# Side-chain replacements in a nanobody directed at a Pandoraea cupin

An aspartate lies among the hydrophobic side chains of the strands of the target, a cupin from Pandoraea. The binder, a 118-residue nanobody, covers this patch and the neighbouring loops.

Target sequence: MTASSTPSLITFAPAQAGEAIFDHPAEARRVSGNPQRVTRPFYTDALGEFDCGEWTCEPGAWCIAFGPHRQEYFSIIEGRIRISDLEGNASEFGPGDACVIPAGFEGVFEVVEPVRKHFVMFERKAT

Starting binder sequence: QVQLQESGGGLVQAGGSLRLSCAASGTTSIIGVMGWYRQAPGKEREFVATITFNGYTYYADSVKGRFTISRDNAKNTVYLQMNSLKPEDTAVYYCAVRLFLVFDYWYWGQGTQVTVSS

In silico complex, binder last:
């Protein structure tokens, strides 16, 4: 299996974003509020395992549960979030902070102050 | 719920060409990846080609240089131009798509038969 010719770089300039996707946390997963989330896609790899972009969200909280093959890297550009695990251990992230949510993680994702983040969501496909 | 409609299959002589099409409907989200897979009798389904919403392409080695994938984002339609066809390209060709950030769901078409006679 070989890749096509050398691709161009994708910068996170607004002109390179795909159309914004608007959503809310699923009702069954909400912990507080019903915040609007906005996703601006910047890139998907050709095998569909690697999606990245920019994300904004108003204050609120919801449960997250990553399967065994899904991982997320993010960095916070503006705002503040708190992520807690099922044992109640919590970490906060503000501008300049970065985090990996590893495969298998379960917990609560809370937006404390309106947030903007750059993210990569990765999910390796089983054969 | 995404619905996929393939077309363009058929019987062709070796060395000939065919163009497959697949139109996706039933979504307002960005279709991150569109592509083609194929399955020959008695074999597992195999990857052929994909194209992303940015226009990046990826091909299986066996088709590189002979097949060209393209997409029309306004119509949510993906195309596979198949040139220099060989008997080993004979298979049912399936359209597949994945929505941005929706890793758990690949949508699949019903398939279209391509038969290459020697």
């Amino acid at each position: 299996m070989t890749a096509s010719s050398t691709p161009s770089l994708i910068t996170f300039a607004p002109a390179q974003a795909g159309e914004a996707i608007f959503d809310h946390p699923a009702e069954a997963r909400r912990v507080s509020g019903n915040p609007q989330r906005v996703t601006r896609p910047f890139y998907t790899d050709a095998l569909g395992e690697f999606d990245c972009g920019e994300w904004t969200c108003e204050p609120g909280a919801w449960c997250i549960a990553f399967g065994p093959h899904r991982q997320e890297y993010f960095s916070i550009i503006e705002g503040r979030i708190r992520i807690s695990d099922l044992e109640g251990n919590a970490s906060e992230f503000g501008p300049g902070d970065a985090c990996v949510i590893p495969a298998g993680f379960e917990g609560v994702f809370e937006v404390v102050e309106p947030v903007r983040k750059h993210f990569v969501m990765f999910e390796r496909k089983a054969t | 719920q995404v619905q996929l409609q393939e077309s363009g299959g058929g019987l062709v002589q070796a060395g000939g060409s065919l163009r497959l099409s697949c139109a996706a409907s039933g979504t307002t989200s960005i279709i991150g990846v569109m592509g083609w897979y194929r399955q020959a009798p008695g074999k597992e389904r195999e990857f052929v080609a994909t194209i992303t919403f940015n226009g990046y392409t990826y091909y299986a080695d066996s088709v590189k240089g002979r097949f060209t994938i393209s997409r029309d984002n306004a119509k949510n339609t993906v195309y596979l131009q198949m040139n220099s066809l060989k008997p080993e390209d004979t298979a049912v060709y399936y359209c597949a798509v994945r929505l941005f950030l929706v890793f758990d769901y690949w949508y699949w078409g019903q398939g279209t038969q391509v038969t290459v006679s020697s």

All structures and outcomes are computed, and the effect of each replacement is inferred from prediction rather than measured. Numbering is sequential along each chain, without an antibody scheme. Each design modifies the current lead, initially the starting binder, and is compared with it.

## Phenylalanine 53 to tyrosine

The binder's Phe53, in CDR2, lies along target Pro41, Phe42, Tyr43 and Thr44. The predicted effect of tyrosine on binding is strongly negative. The variant has no reliable modelled placement, and the ring's snug setting may leave no room for a hydroxyl.

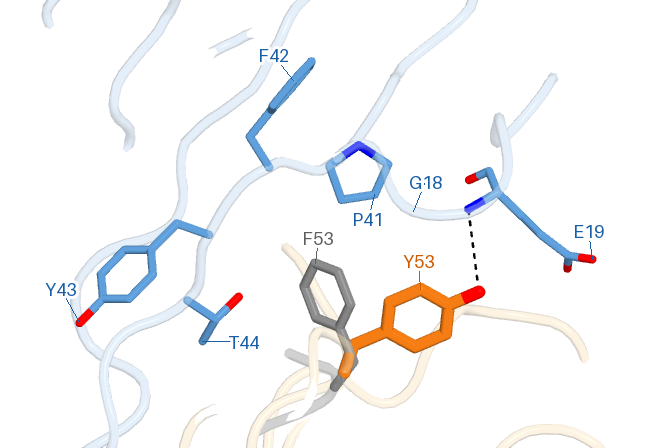
Phenylalanine 53 to tyrosine beside target Pro41 to Thr44, with the old side chain gray, the new one orange and target residues blue. Dashes in these pictures mark polar contacts in a single prediction; the description keeps to bonds found in a majority of the models.

## Glycine 32 to proline

Gly32, in CDR1, only grazes target Thr44. One would expect the proline variant to bind much more weakly than the current lead. Its position on the target is uncertain. The loop may need glycine's small size or backbone freedom.

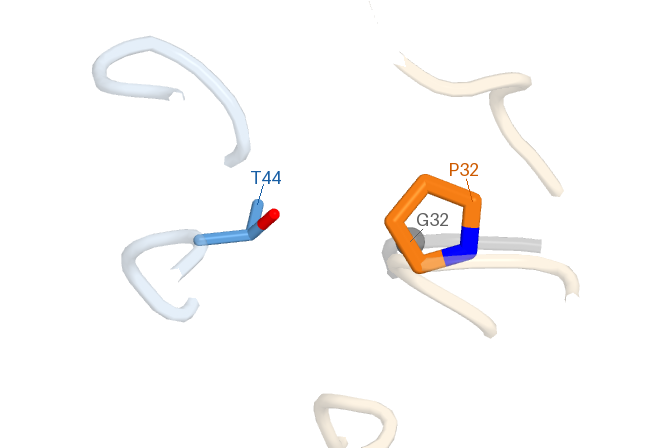
Glycine 32 to proline near target Thr44.

## Threonine 52 to arginine

Thr52, in CDR2, rests against target Thr44, Asp45 and Ala46. Arginine here is predicted to render the binder far less potent at binding. No convincing complex emerges. Despite the nearby aspartate, the space is probably too tight for a long side chain.

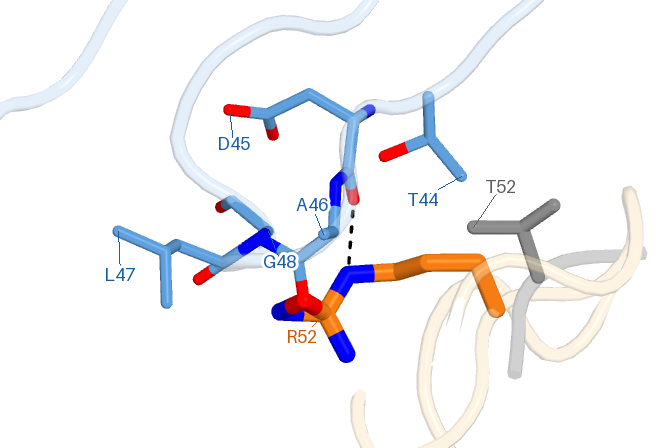
Threonine 52 to arginine beside target Thr44 to Gly48.

## Tryptophan 106 to methionine

Trp106, in CDR3, leans on target Lys125. In the methionine variant, the binder's predicted hold is essentially unchanged, and the replacement is not kept. Met106 makes no persistent contact, while binder Asn54 gains a hydrogen bond to the target's Thr44 backbone and binder Phe100 reaches target Cys52. The tryptophan contact appears dispensable.

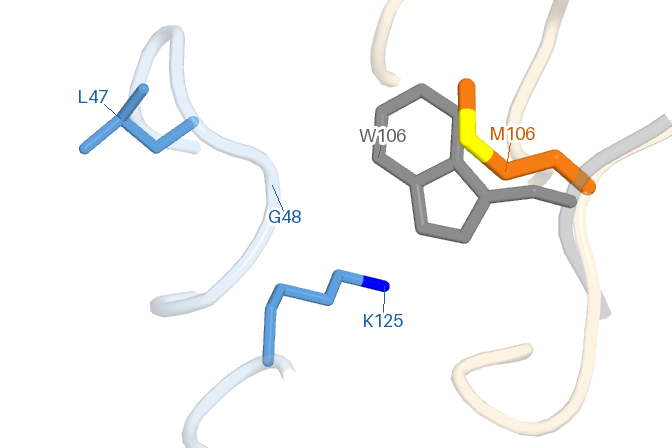
Tryptophan 106 to methionine near target Leu47, Gly48 and Lys125.

## Glycine 32 to tyrosine, tyrosine 56 to serine and phenylalanine 103 to serine

Gly32 skims target Thr44. Tyr56, in CDR2, contacts target Pro7, Ile10 and Tyr43 and hydrogen-bonds to the Ser8 backbone. Phe103, in CDR3, covers target Glu49, Asp51, Arg70, Met121 and Glu123. The combined effect on predicted binding is strongly negative, and the binder cannot be placed reliably. Crowding at position 32 or the loss of either ring could be responsible.

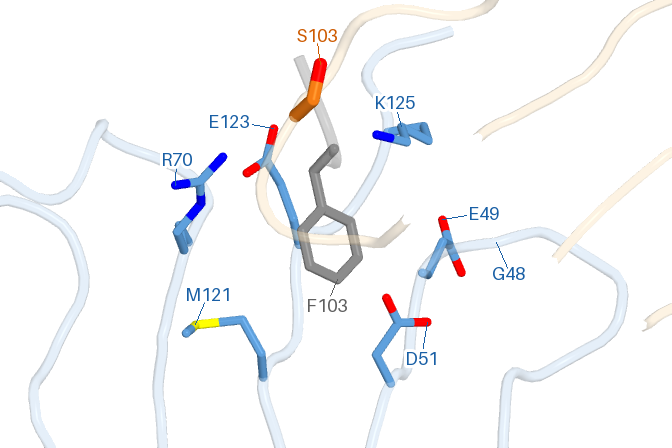
Phenylalanine 103 to serine, overlaid on the earlier design's pose, near target Glu49, Asp51, Arg70, Met121 and Glu123.

## Glycine 32 to arginine

Gly32 sits at the margin of target Thr44. One would expect the arginine variant to bind far more weakly than the current lead. The model finds no dependable arrangement, again suggesting that this position has little room or needs a flexible backbone.

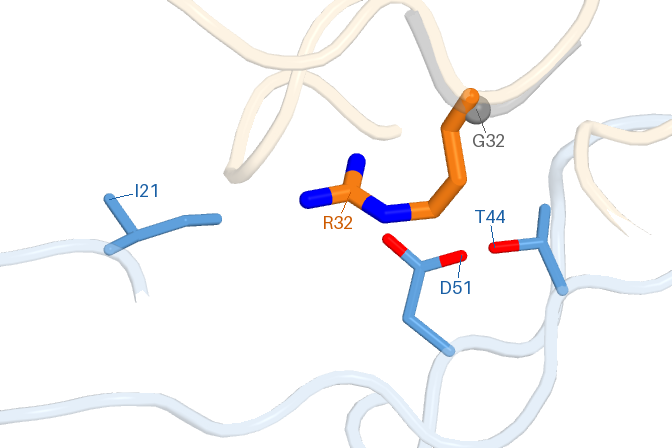
Glycine 32 to arginine, overlaid on the earlier design's pose, near target Ile21, Thr44 and Asp51.

## Phenylalanine 100 to threonine

Phe100, in CDR3, nestles among target Ile21, Thr39, Pro41, Asp51 and Phe119. Threonine is predicted to make the binder much less potent at binding. The complex is poorly defined, and a short, polar side chain probably cannot fill this largely hydrophobic patch.

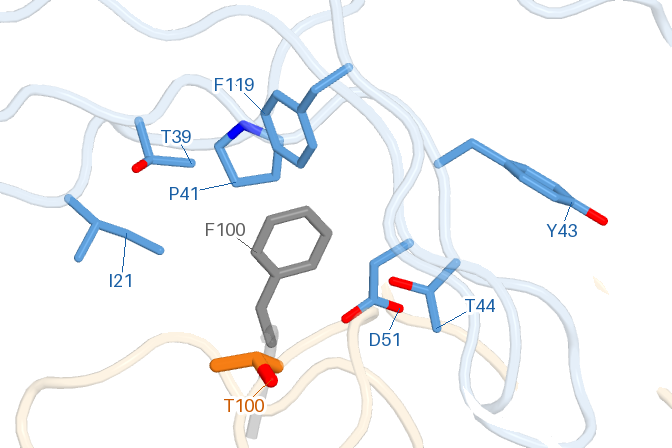
Phenylalanine 100 to threonine, overlaid on the earlier design's pose, among target Ile21, Thr39, Pro41, Asp51 and Phe119.

## Threonine 50 to serine

Thr50, in CDR2, hydrogen-bonds to the backbone of target Ala46. With serine, the binder's computed hold is about the same, and the current lead stands. Ser50 preserves the bond, and binder Tyr37 gains one to target Lys125. The threonine methyl group seems to contribute little.

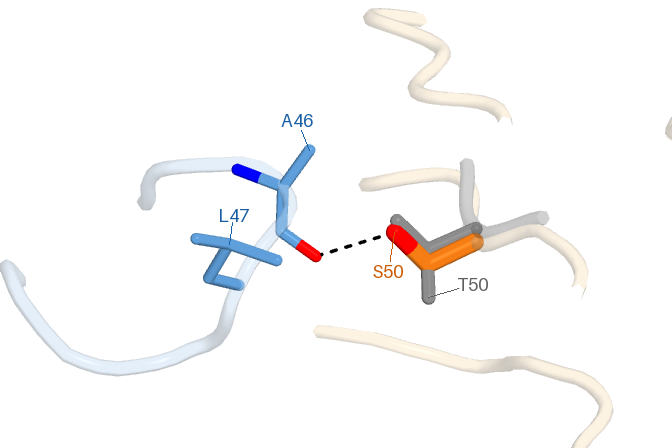
Threonine 50 to serine beside target Ala46 and Leu47.

## Leucine 101 to histidine

Leu101, in CDR3, contacts target Asp51, Phe119 and Met121, and its backbone hydrogen-bonds to Asp51. The predicted effect of histidine on binding is strongly negative. No trustworthy placement results. A flat, polar ring may fit poorly where leucine meets phenylalanine and methionine.

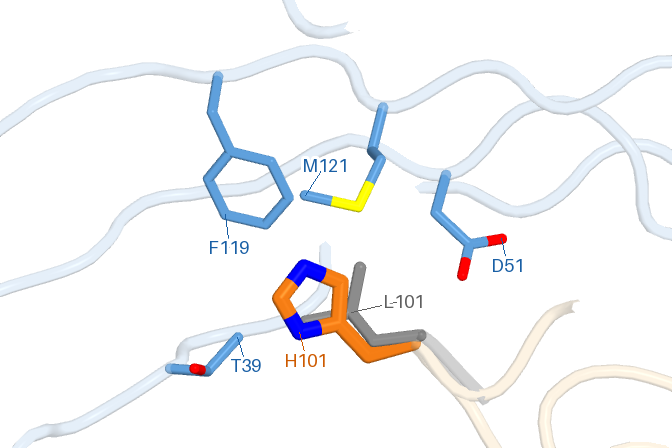
Leucine 101 to histidine near target Asp51, Phe119 and Met121.

## Tyrosine 56 to phenylalanine

Tyr56 lies against target Pro7, Ile10 and Tyr43, with a hydrogen bond to the Ser8 backbone. One would expect the phenylalanine variant to bind more tightly, and it becomes the current lead. Phe56 keeps the ring contacts without that bond, while binder Asn54 gains a hydrogen bond to the target's Thr44 backbone. This mostly nonpolar surface seems to need the ring more than the hydroxyl.

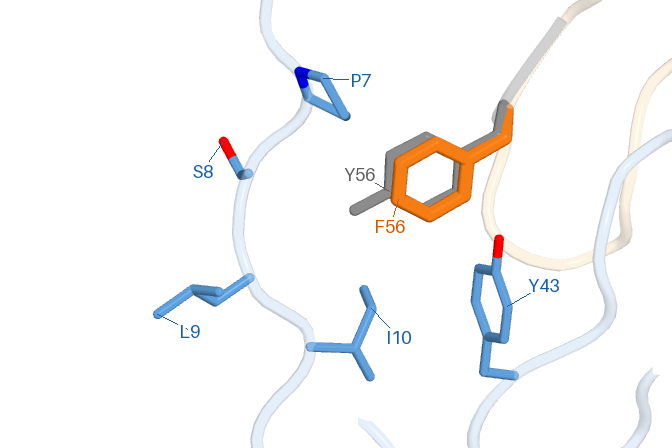
Tyrosine 56 to phenylalanine beside target Pro7, Ser8, Ile10 and Tyr43.

## Leucine 101 to isoleucine

Leu101 touches target Phe119 and Met121, and both touches and hydrogen-bonds to Asp51. Isoleucine is predicted to leave the binder far less potent at binding than the current lead. Ile101 retains the backbone bond and the hydrophobic partners but no longer presses against Asp51, and binder Asn54 loses its bond to target Thr44. These modest changes do not fully explain so large a drop, though together with histidine they suggest that leucine's shape matters.

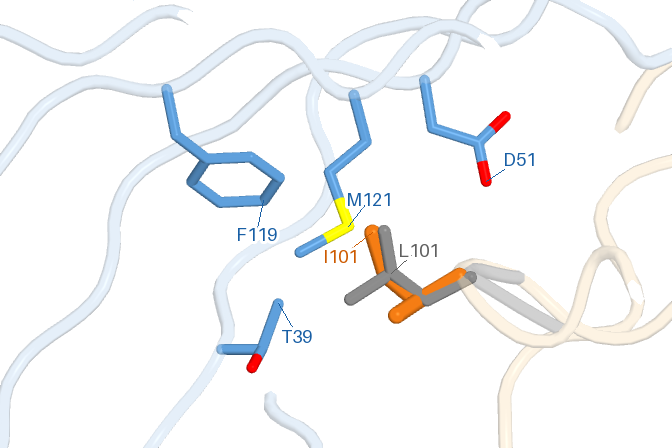
Leucine 101 to isoleucine near target Asp51, Phe119 and Met121.

## Phenylalanine 100 to histidine

In the current lead, Phe100 contacts target Ile21, Thr39, Pro41, Asp51, Cys52 and Phe119. In the histidine variant, the predicted hold is much weaker, and the binding arrangement is unresolved. Like threonine, histidine is probably too small or too polar here, even though it is aromatic.

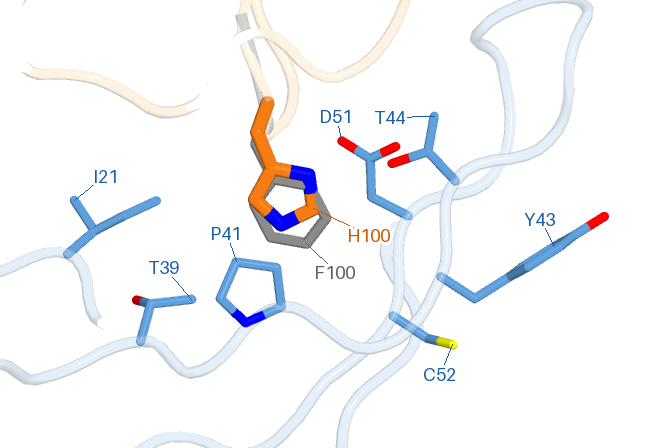
Phenylalanine 100 to histidine, overlaid on the earlier design's pose, among target Ile21, Thr39, Pro41, Asp51 and Cys52.

## Threonine 52 to serine

Thr52 now contacts target Asp45 and Ala46. The predicted effect of serine on binding is strongly positive, and this design becomes the current lead. Ser52 instead lies against target Thr44 and hydrogen-bonds to its backbone. Removing the methyl group plausibly lets the hydroxyl settle into a narrow space, consistent with the arginine result.

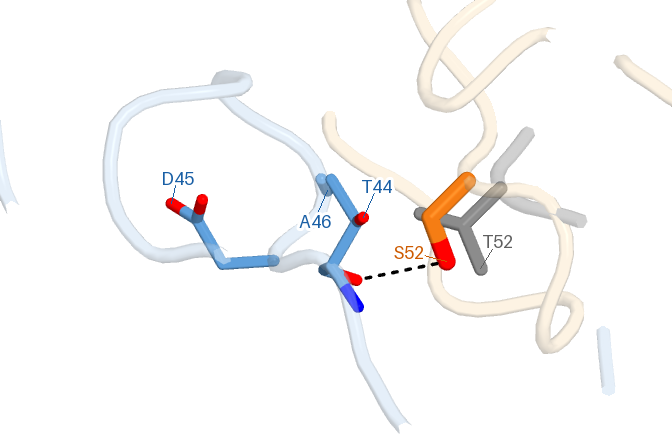
Threonine 52 to serine beside target Thr44, Asp45 and Ala46.

## Threonine 28 to isoleucine, isoleucine 30 to histidine and valine 33 to leucine

In CDR1, Thr28 has no lasting target contact, Ile30 meets target Gly18 and Pro41, and Val33 brushes target Thr44, Asp45, Ala46 and Gly48. One would expect the combined variant to bind more tightly, and all three replacements are carried forward.

Ile28 remains uninvolved, His30 additionally reaches target Ile21, and Leu33 sits firmly against Thr44 and Ala46. Target Gly48 loses its contact and hydrogen bond with binder Arg98 and meets binder Phe103 instead. Binder Asp104 also leaves the vicinity of the like-charged target Glu123. Fuller CDR1 packing may help, but no single replacement can be credited.

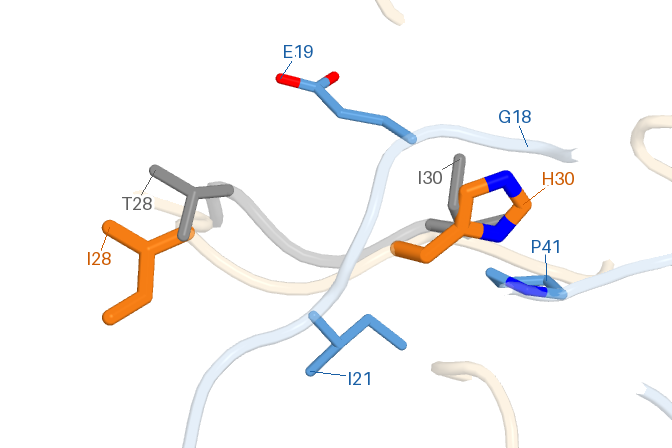
Isoleucine 30 to histidine and threonine 28 to isoleucine, with target Gly18, Glu19, Ile21 and Pro41.

## Phenylalanine 103 to aspartate

Phe103 now spans target Gly48, Glu49, Asp51, Met121 and Glu123, and its backbone hydrogen-bonds to Lys125. Aspartate is predicted to render the binder less potent at binding. Asp103 forms a salt bridge with target Arg70 but lies near the negative Glu123. Binder Arg98 regains target Gly48, and the backbone of binder Leu101 bonds to Arg70. These gains apparently cannot offset losing the ring's broad coverage.

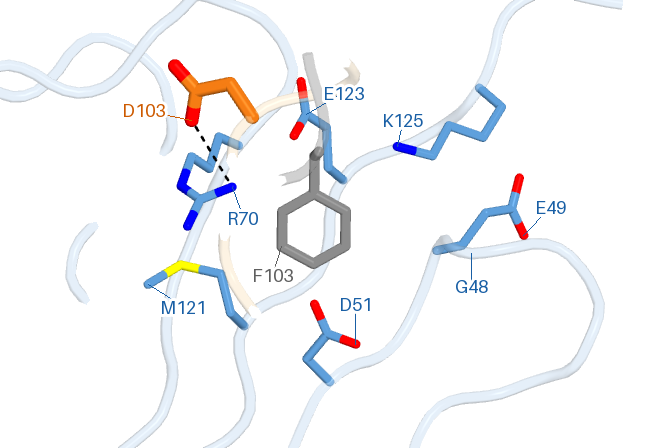
Phenylalanine 103 to aspartate near target Asp51, Arg70, Met121 and Glu123.

## Histidine 30 to serine, glycine 32 to alanine and aspartate 104 to proline

His30 contacts target Gly18, Ile21 and Pro41. Gly32 grazes target Thr44, and Asp104, in CDR3, lightly touches target Arg70 and Glu123. In this variant, the predicted hold is weaker. Ser30 keeps only Ile21, Ala32 rests on Thr44, and Pro104 makes no stable contact. Binder Phe53 gains target Gly18, while binder Phe103 loses target Gly48. Reduced packing or altered loop shape could contribute, but the replacements cannot be separated.

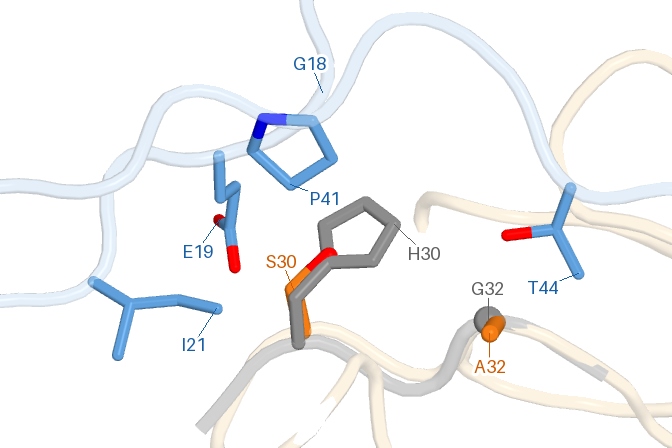
Histidine 30 to serine and glycine 32 to alanine near target Gly18, Ile21, Pro41 and Thr44.

## Phenylalanine 103 to arginine

Phe103 covers the target from Gly48, Glu49 and Asp51 across to Met121 and Glu123, with its backbone bonded to Lys125. The predicted effect of arginine on binding is negative. Arg103 contacts only Glu123, forming a salt bridge, and the backbone of binder Leu101 bonds to target Arg70. As with aspartate, an ion pair seems a poor exchange for the ring.

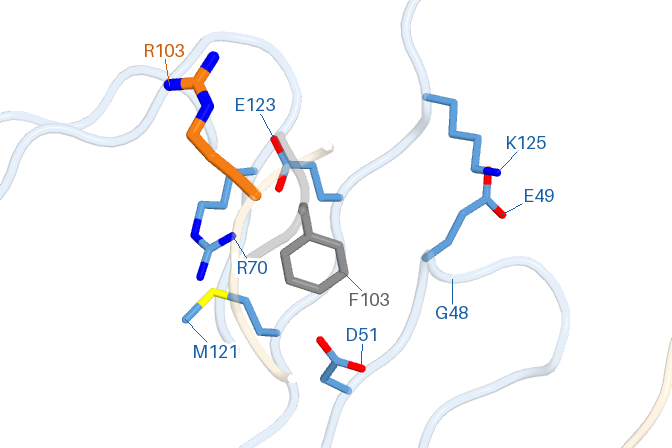
Phenylalanine 103 to arginine near target Asp51, Arg70, Met121 and Glu123.

## The final design and the target's preferences

The best design overall carries threonine 28 to isoleucine, isoleucine 30 to histidine, valine 33 to leucine, threonine 52 to serine and tyrosine 56 to phenylalanine. Its interface is confidently modelled, and it is predicted to bind far better than the starting binder.

Final binder sequence: QVQLQESGGGLVQAGGSLRLSCAASGTISHIGLMGWYRQAPGKEREFVATISFNGFTYYADSVKGRFTISRDNAKNTVYLQMNSLKPEDTAVYYCAVRLFLVFDYWYWGQGTQVTVSS

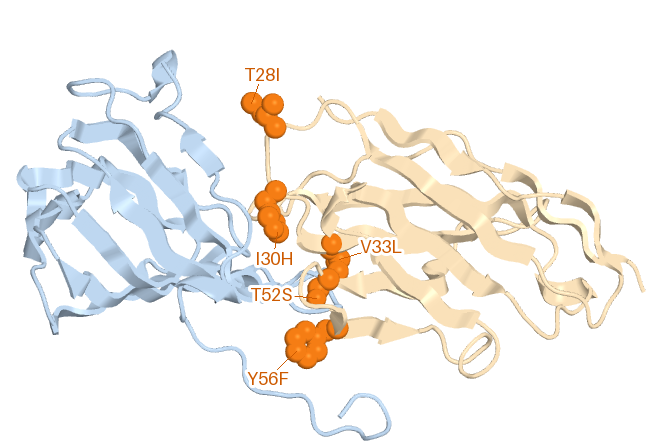
The final complex, with the target pale blue, the binder pale orange and side chains that differ from the start as orange spheres.

Around target Asp51, the predictions favor hydrophobic CDR3 side chains of particular shapes: Phe100 against target Ile21, Pro41 and Phe119, Leu101 against Phe119 and Met121, and Phe103 across Met121 and its charged neighbours. Asp51 itself pairs with binder Arg98 and the Leu101 backbone.

Along target Pro41 to Ala46, they favor Phe53 flanked by small polar groups that reach the target backbone: Ser52, Asn54, and threonine or serine at position 50. Phe56 suits the surface formed by target Pro7, Ile10 and Tyr43. His30 and Leu33 add packing, although their benefit is predicted only jointly and with Ile28.

The predictions disfavor a hydroxyl on the ring at binder position 53, bulk at 52, smaller polar residues at 100, histidine or isoleucine at 101, and either charge at 103. Every design that replaces Gly32 is also predicted to bind more weakly, so glycine is the safer choice there.